# Reshaping a minibinder against the flagellar chaperone FliS

The surface this minibinder covered on FliS, a flagellar secretion chaperone from Gammaproteobacteria, was mostly helical, with aliphatic and aromatic side chains interspersed among polar and charged ones. The 63-residue binder began with its second, third and fourth helices against it.

Target sequence: MALKGINAYKKGNLKQQISQADPHKLTEMLMQGTLDKLAYTKGCIERKDYAGKSEHISRATAILMNLRDTLELEAGGEVADNLYSLYDYMIQRLIDANVQNNLKIVDEVITLFLLIKTAWSQIPESSKQEAYEMQRQKRQAVI

Starting binder: DDDDDEGLSPEERERKREAQKDAADFERSMKENPGSPEFREALLENIQDREDLKELLDELFGV

Computed backbone of the complex, before any changes:
Amino acid sequence: MALKGINAYKKGNLKQQISQADPHKLTEMLMQGTLDKLAYTKGCIERKDYAGKSEHISRATAILMNLRDTLELEAGGEVADNLYSLYDYMIQRLIDANVQNNLKIVDEVITLFLLIKTAWSQIPESSKQEAYEMQRQKRQAVI
Amino acid sequence: DDDDDEGLSPEERERKREAQKDAADFERSMKENPGSPEFREALLENIQDREDLKELLDELFGV
Repeated sequence: MALKGINAYKKGNLKQQISQADPHKLTEMLMQGTLDKLAYTKGCIERKDYAGKSEHISRATAILMNLRDTLELEAGGEVADNLYSLYDYMIQRLIDANVQNNLKIVDEVITLFLLIKTAWSQIPESSKQEAYEMQRQKRQAVI
Repeated sequence: DDDDDEGLSPEERERKREAQKDAADFERSMKENPGSPEFREALLENIQDREDLKELLDELFGV
């Protein structure tokens, strides 16, 4: 009787969800929020609500800048380099979309960002547990 | 792809082609090694900086 949609519709206290989520879930929520802002941007463009468009697209752009700037380029190797370039491109395209009110550009960014979010969501549970164990060992070694 | 390129300067077209290559390379890497250590390490700073992440989420969702 466990329907996937029931858990997605359980909107309880969002602040409680943030406080209780592990780091992987927190990142996934940020990525979903970015997609939500891009969807709101499209709706605003369609309605010619240019103030709302600017608000939402600026928020999405700021999140992309944070994701780009916090990449671990040395440890992440080629994957980190690819992600950096993709985030940088998406940021430049959103600036263009904001100036041009161009839905196609917003859709392009959504498509690229979904590649990244999908890969994040598909990380196996065993890989997540391995990463958390490595973090615990690093913290113990420092002490 | 011609329709997507309309109105782009030559410089913008080149950046778009580079981004398409980067996306294809990323997608191929993720299919070959899902949840790779490289992918986790690339994003590890986001996980470790939980206070900054919570602040972004609070602003994003208004909580």

All structures and binding effects described here were computed, not measured in a laboratory. Each trial mutated the best design so far and was compared with it. Mutated positions belong to the binder, and the residues they touched belong to FliS.

## Trial 1: L57F+F61Y

In helix 4, L57 sat among the target's I18, L26, M29 and L30, while F61 lay against L14 and G33. With both mutated, the design ranked about the same and was set aside. F57 kept the same partners, and Y61 traded G33 for K37. Leucine probably already covered its hydrophobic patch adequately.

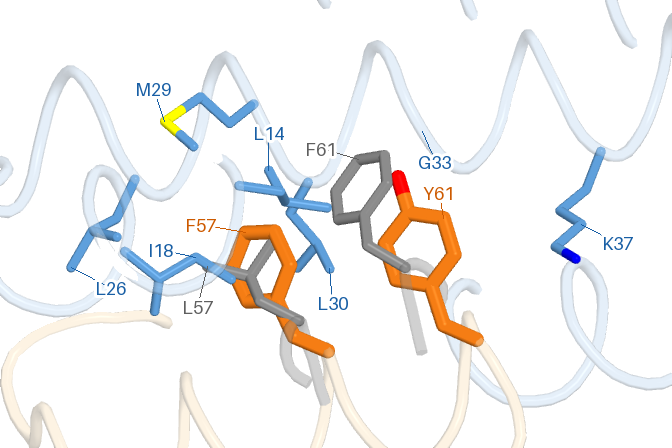
L57F+F61Y near FliS L14, L26 and K37, with old side chains gray, new ones orange and target residues blue. Each close-up shows one of several predicted models, with close polar atoms joined by dashes; the description keeps to bonds found in a majority of the models.

## Trial 2: E41M+I47R

E41 in helix 3 touched A75, and I47, in the following loop, rested on P23 and W120. The pair came out roughly level and was not kept. M41 still met A75, whereas R47 only grazed P23, T70 and Q135. The contacts do not explain why losing W120 cost so little.

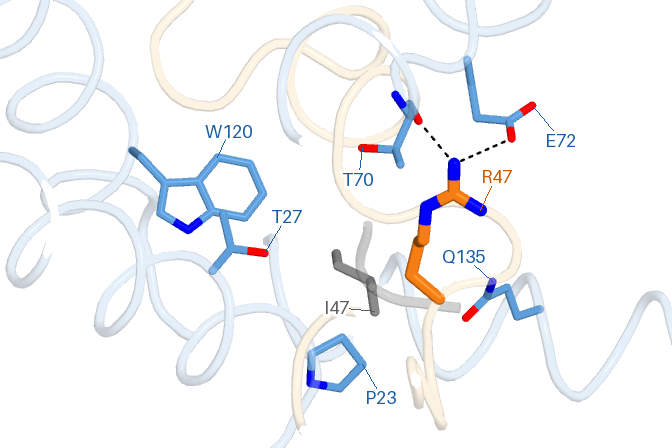
I47R with FliS P23, T70, W120 and Q135.

## Trial 3: R40Y+N46S

In helix 3, R40 contacted S127 and A131 and formed a salt bridge with E130, while N46 hydrogen-bonded to T70. The ranking hardly moved, so the starting design stayed. Y40 met I123 and S127 and bonded to the K128 backbone, but S46 scarcely reached T70. Gains and losses may have cancelled.

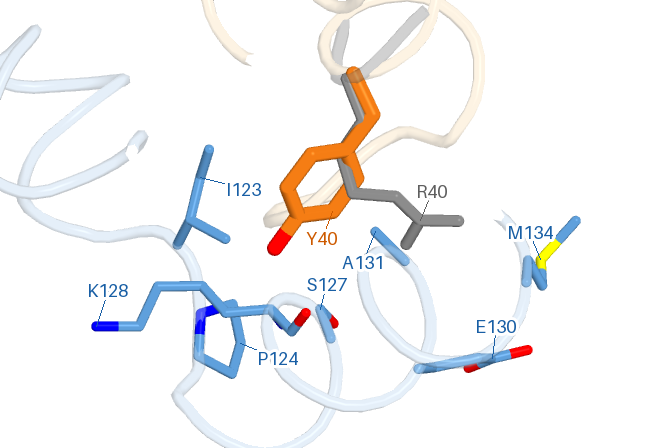
R40Y beside FliS I123, S127, K128 and E130.

## Trial 4: G35T+K54Y

The loop residue G35 skimmed I123, P124 and S127, and K54 in helix 4 leaned on I18. This variant ranked lower. Y54 kept I18 and T35 brushed only P124, while the binder's F39 lost L83 and W120. Replacing a flexible glycine may have shifted helix 3, though neither mutation was tested alone.

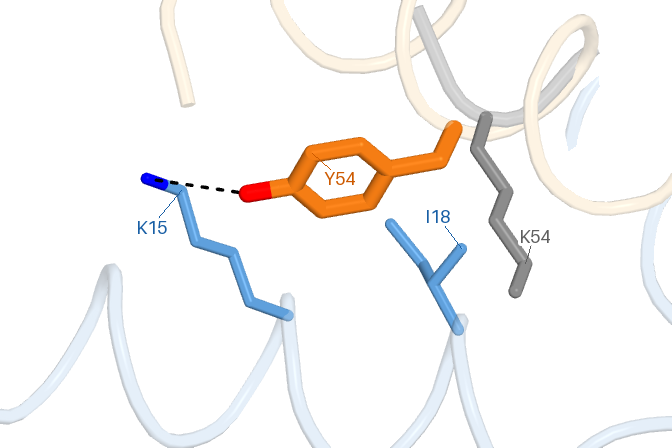
K54Y next to FliS K15 and I18.

## Trial 5: R15T+N46Y

R15 in helix 2 lightly touched Y89, and N46 had its hydrogen bond to T70. The design came out behind in the prediction. Yet T15 settled against Y89, and Y46 reached T27, L67, T70, L71 and W120 and bonded to Y87. The binder's M30 and F39 lost contacts, so accommodating the large ring may have disturbed nearby packing.

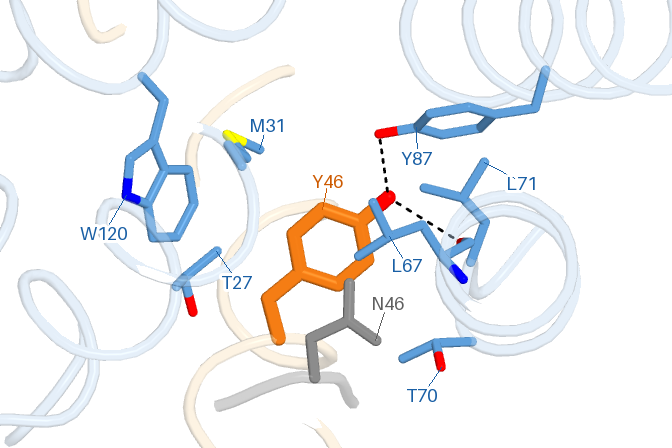
N46Y among FliS T27, L67, T70, Y87 and W120.

## Trial 6: D22S+N46Q

D22 in helix 2 lay against L86, and N46 bonded to T70. These mutations ranked higher and were carried forward. S22 touched N82 as well as L86, while Q46 contacted W120 and hydrogen-bonded to Y87. Glutamine's extra methylene plausibly brought its amide within reach of the tyrosine without a ring's bulk. Removing a charge beside a leucine may also have helped.

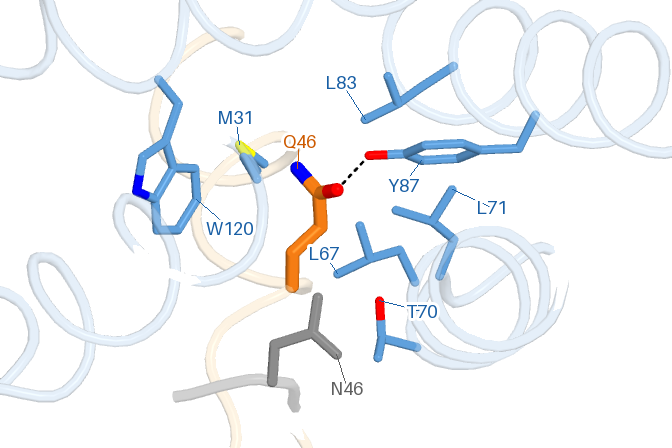
N46Q with FliS T70, Y87 and W120.

## Trial 7: F26Y+E45R

F26 in helix 2 nestled among V79, L83, L86, L115, I116 and A119, and E45 in helix 3 bonded to the E72 backbone. The result ranked far lower. Y26 had lost that whole pocket and merely brushed N82, while R45 bonded to the A75 backbone. The likeliest cause was a hydroxyl that the nonpolar pocket could not accommodate, although E45R may have contributed.

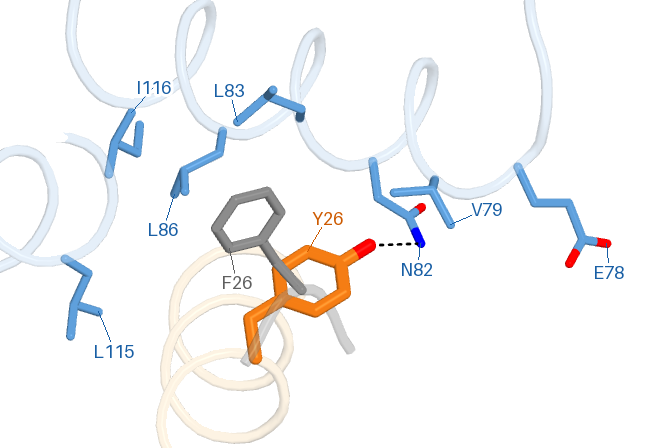
F26Y near FliS V79, N82, L83 and I116.

## Trial 8: R40F+L53F

R40 touched P124 and bonded to S127, while L53 in helix 4 covered P23 and L26. With phenylalanine at both positions, the design came out behind in the prediction. F40 found partners including H24, W120 and Y132, and F53 moved to L30, but the binder's F26, A42 and L43 each lost contact somewhere. The rings apparently gained their places by shifting the binder.

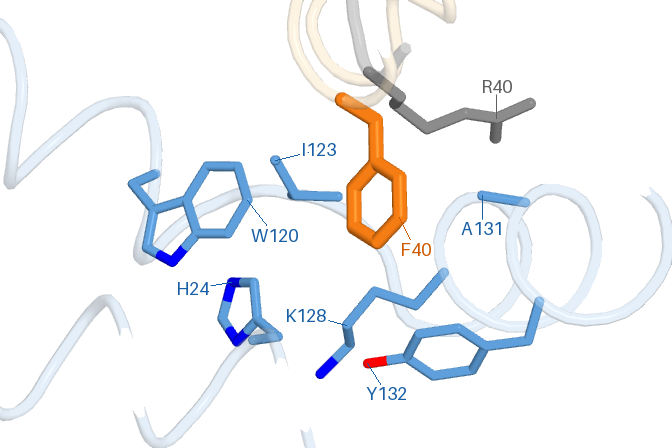
R40F with FliS H24, W120 and Y132, the old binder laid onto the new pose.

## Trial 9: Q46I+K54E

Q46 bonded to Y87 and touched W120, and K54 rested on I18. The mutated design ranked lower. E54 still met I18, but I46 contacted L83 in place of the earlier partners. An isoleucine side chain cannot hydrogen-bond, so losing the link to Y87 was a plausible cause.

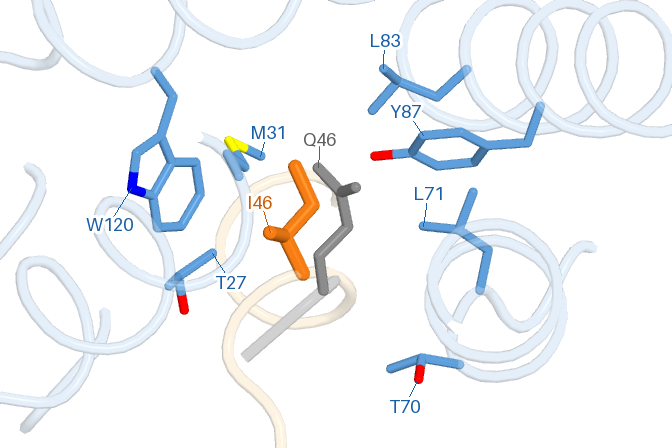
Q46I beside FliS L83, Y87 and W120.

## Trial 10: K16A+Q46V

K16 in helix 2 made glancing contact with Y89 and E108, while Q46 engaged Y87 and W120. This pair came out far behind in the prediction. A16 sat against Y89, but V46 only skimmed T70. Valine was probably too short and too nonpolar to replace glutamine, though K16A may have shared the blame.

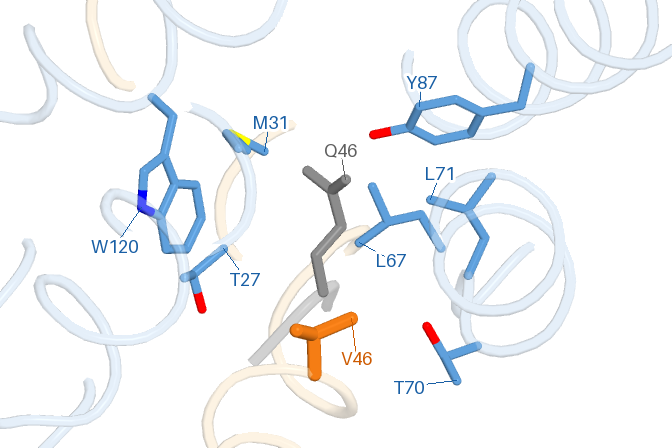
Q46V near FliS T70, Y87 and W120.

## Trial 11: R15V+E45Q

R15 grazed Y89 and Q92, and E45 bonded to the E72 backbone. The ranking was essentially unchanged, and neither mutation was kept. V15 stayed peripheral, while Q45 preserved the bond and added L71. The negative charge at position 45 therefore seemed dispensable.

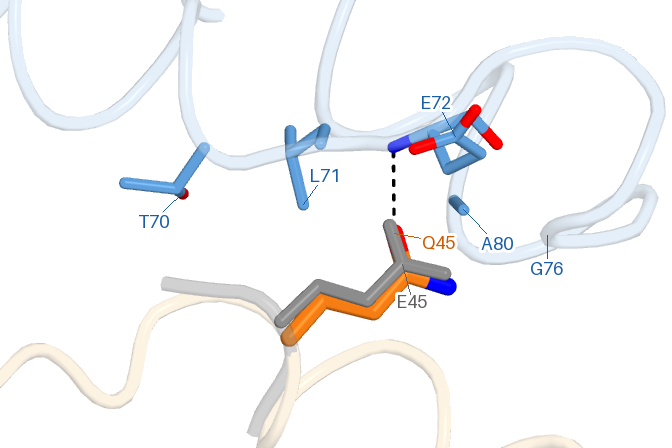
E45Q next to FliS L71 and E72.

## Trial 12: E27D+I47S

E27 in helix 2 contacted L115, and I47 lay across P23 and W120. Shortening both gave a design that ranked lower. D27 retained L115, but S47 hardly reached P23, W120 or Q135. Lost hydrophobic contact may have mattered, although arginine had given up similar contacts in trial 2 without an evident penalty.

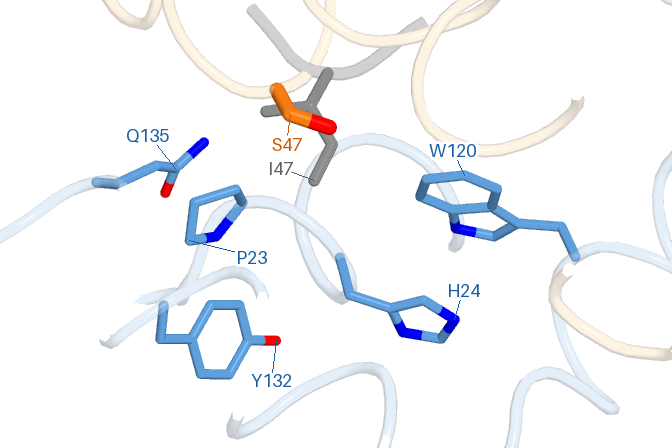
I47S with FliS P23, W120 and Q135.

## Trial 13: E45S+I47L

E45 held its bond to the E72 backbone, and I47 touched P23 and W120. The variant came out ahead in the prediction and became the best design so far. S45 gave up the bond, while L47 kept both partners and added H24 and Y132. The binder's E38 also gained hydrogen bonds to the backbone of E78 and V79. Leucine branches farther from the backbone than isoleucine, which may have suited these ring-shaped neighbours, but the credit could not be divided between the mutations.

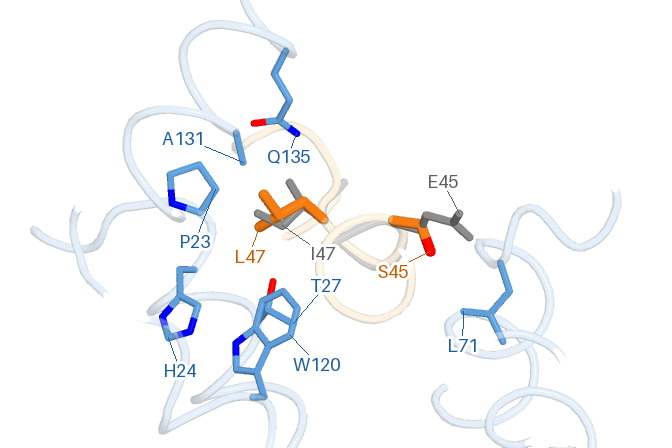
E45S+I47L among FliS P23, H24, L71 and W120.

## Trial 14: L60I+F61Y

Near the end of helix 4, L60 touched G33, K37, R59 and I63, and F61 met L14 and G33. The design ranked about level and was not adopted. I60 lost R59 and I63, while Y61 added hydrogen bonds to D36 and the G33 backbone. The polar gains perhaps offset the lost packing.

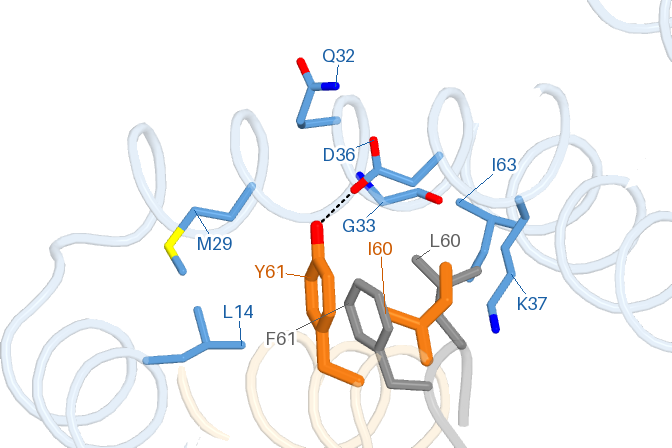
L60I+F61Y near FliS L14, G33, D36, K37 and I63.

## Trial 15: L47E+E59W

L47 sat among P23, H24, W120 and Y132, and the backbone of E59 in helix 4 bonded to the target's R59. Together the mutations ranked lower. W59 kept that bond and lay against R59 and A62, but E47 retained only P23. A carboxylate was probably a poor substitute for leucine in this largely aromatic site.

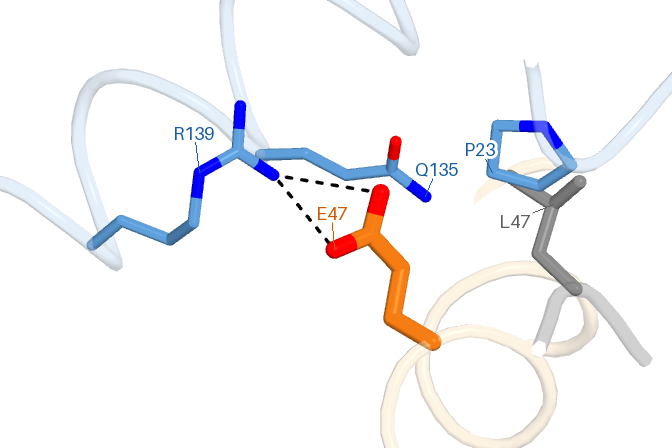
L47E with FliS P23, Q135 and R139, the old binder laid onto the new pose.

## Trial 16: D25N+Q48L

D25 in helix 2 sat near the similarly charged E78. The loop residue Q48 touched T70 and hydrogen-bonded to N66 and, through its backbone, to Q135. In the prediction, this design came out far behind. N25 removed the charge repulsion, but L48 kept only T70. Losing the loop's hydrogen bonds likely outweighed any electrostatic relief.

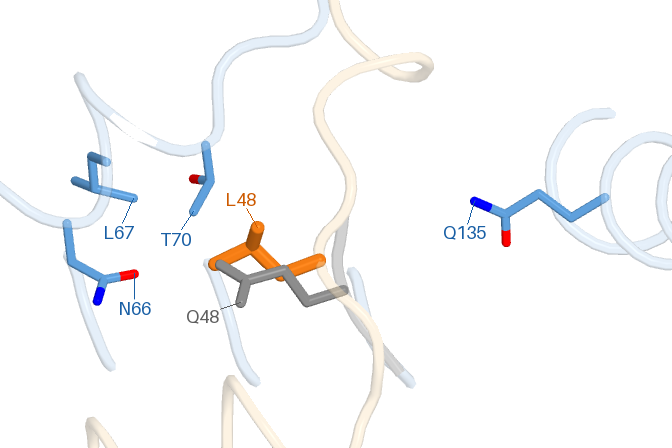
Q48L beside FliS N66, T70 and Q135.

## The final design: D22S+E45S+N46Q+I47L

The best design overall came from trial 13 and included the mutations of trial 6. It ranked far higher than the start, and its interface was predicted with confidence.

Final binder: DDDDDEGLSPEERERKREAQKSAADFERSMKENPGSPEFREALLSQLQDREDLKELLDELFGV

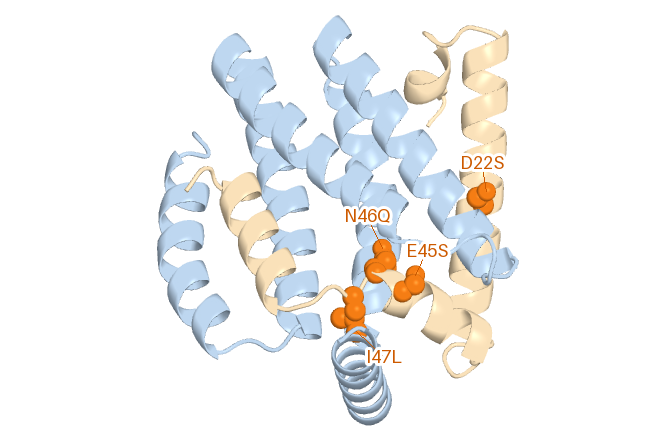
The final complex, with FliS pale blue, the binder pale orange and side chains that differ from the start as orange spheres.

## What FliS wants from a binder

The predictions favor a broad hydrophobic interface. Binder F26 filled the pocket around the target's V79, L83 and I116, while binder L43, L44 and L47 gathered around W120. In helix 4, binder L53, L56, L57, L60 and F61 covered a surface including the target's L14, I18, L26 and L30.

Around the end of helix 3, they favor glutamine at 46 to reach the target's Y87, leucine at 47 to fit between P23, H24, W120 and Y132, and glutamine at 48 to bond with N66. Serines at 22 and 45 accompanied the gains. Because mutations came in pairs, each preference remains an inference.

The predictions disfavor designs with tyrosine at 26, tyrosine or a beta-branched hydrophobic residue at 46, serine or glutamate at 47, or leucine at 48. Added aromatic bulk never raised the ranking, even where it made new contacts. For predicted binding, the better choice was a side chain whose length, shape and polarity matched its site.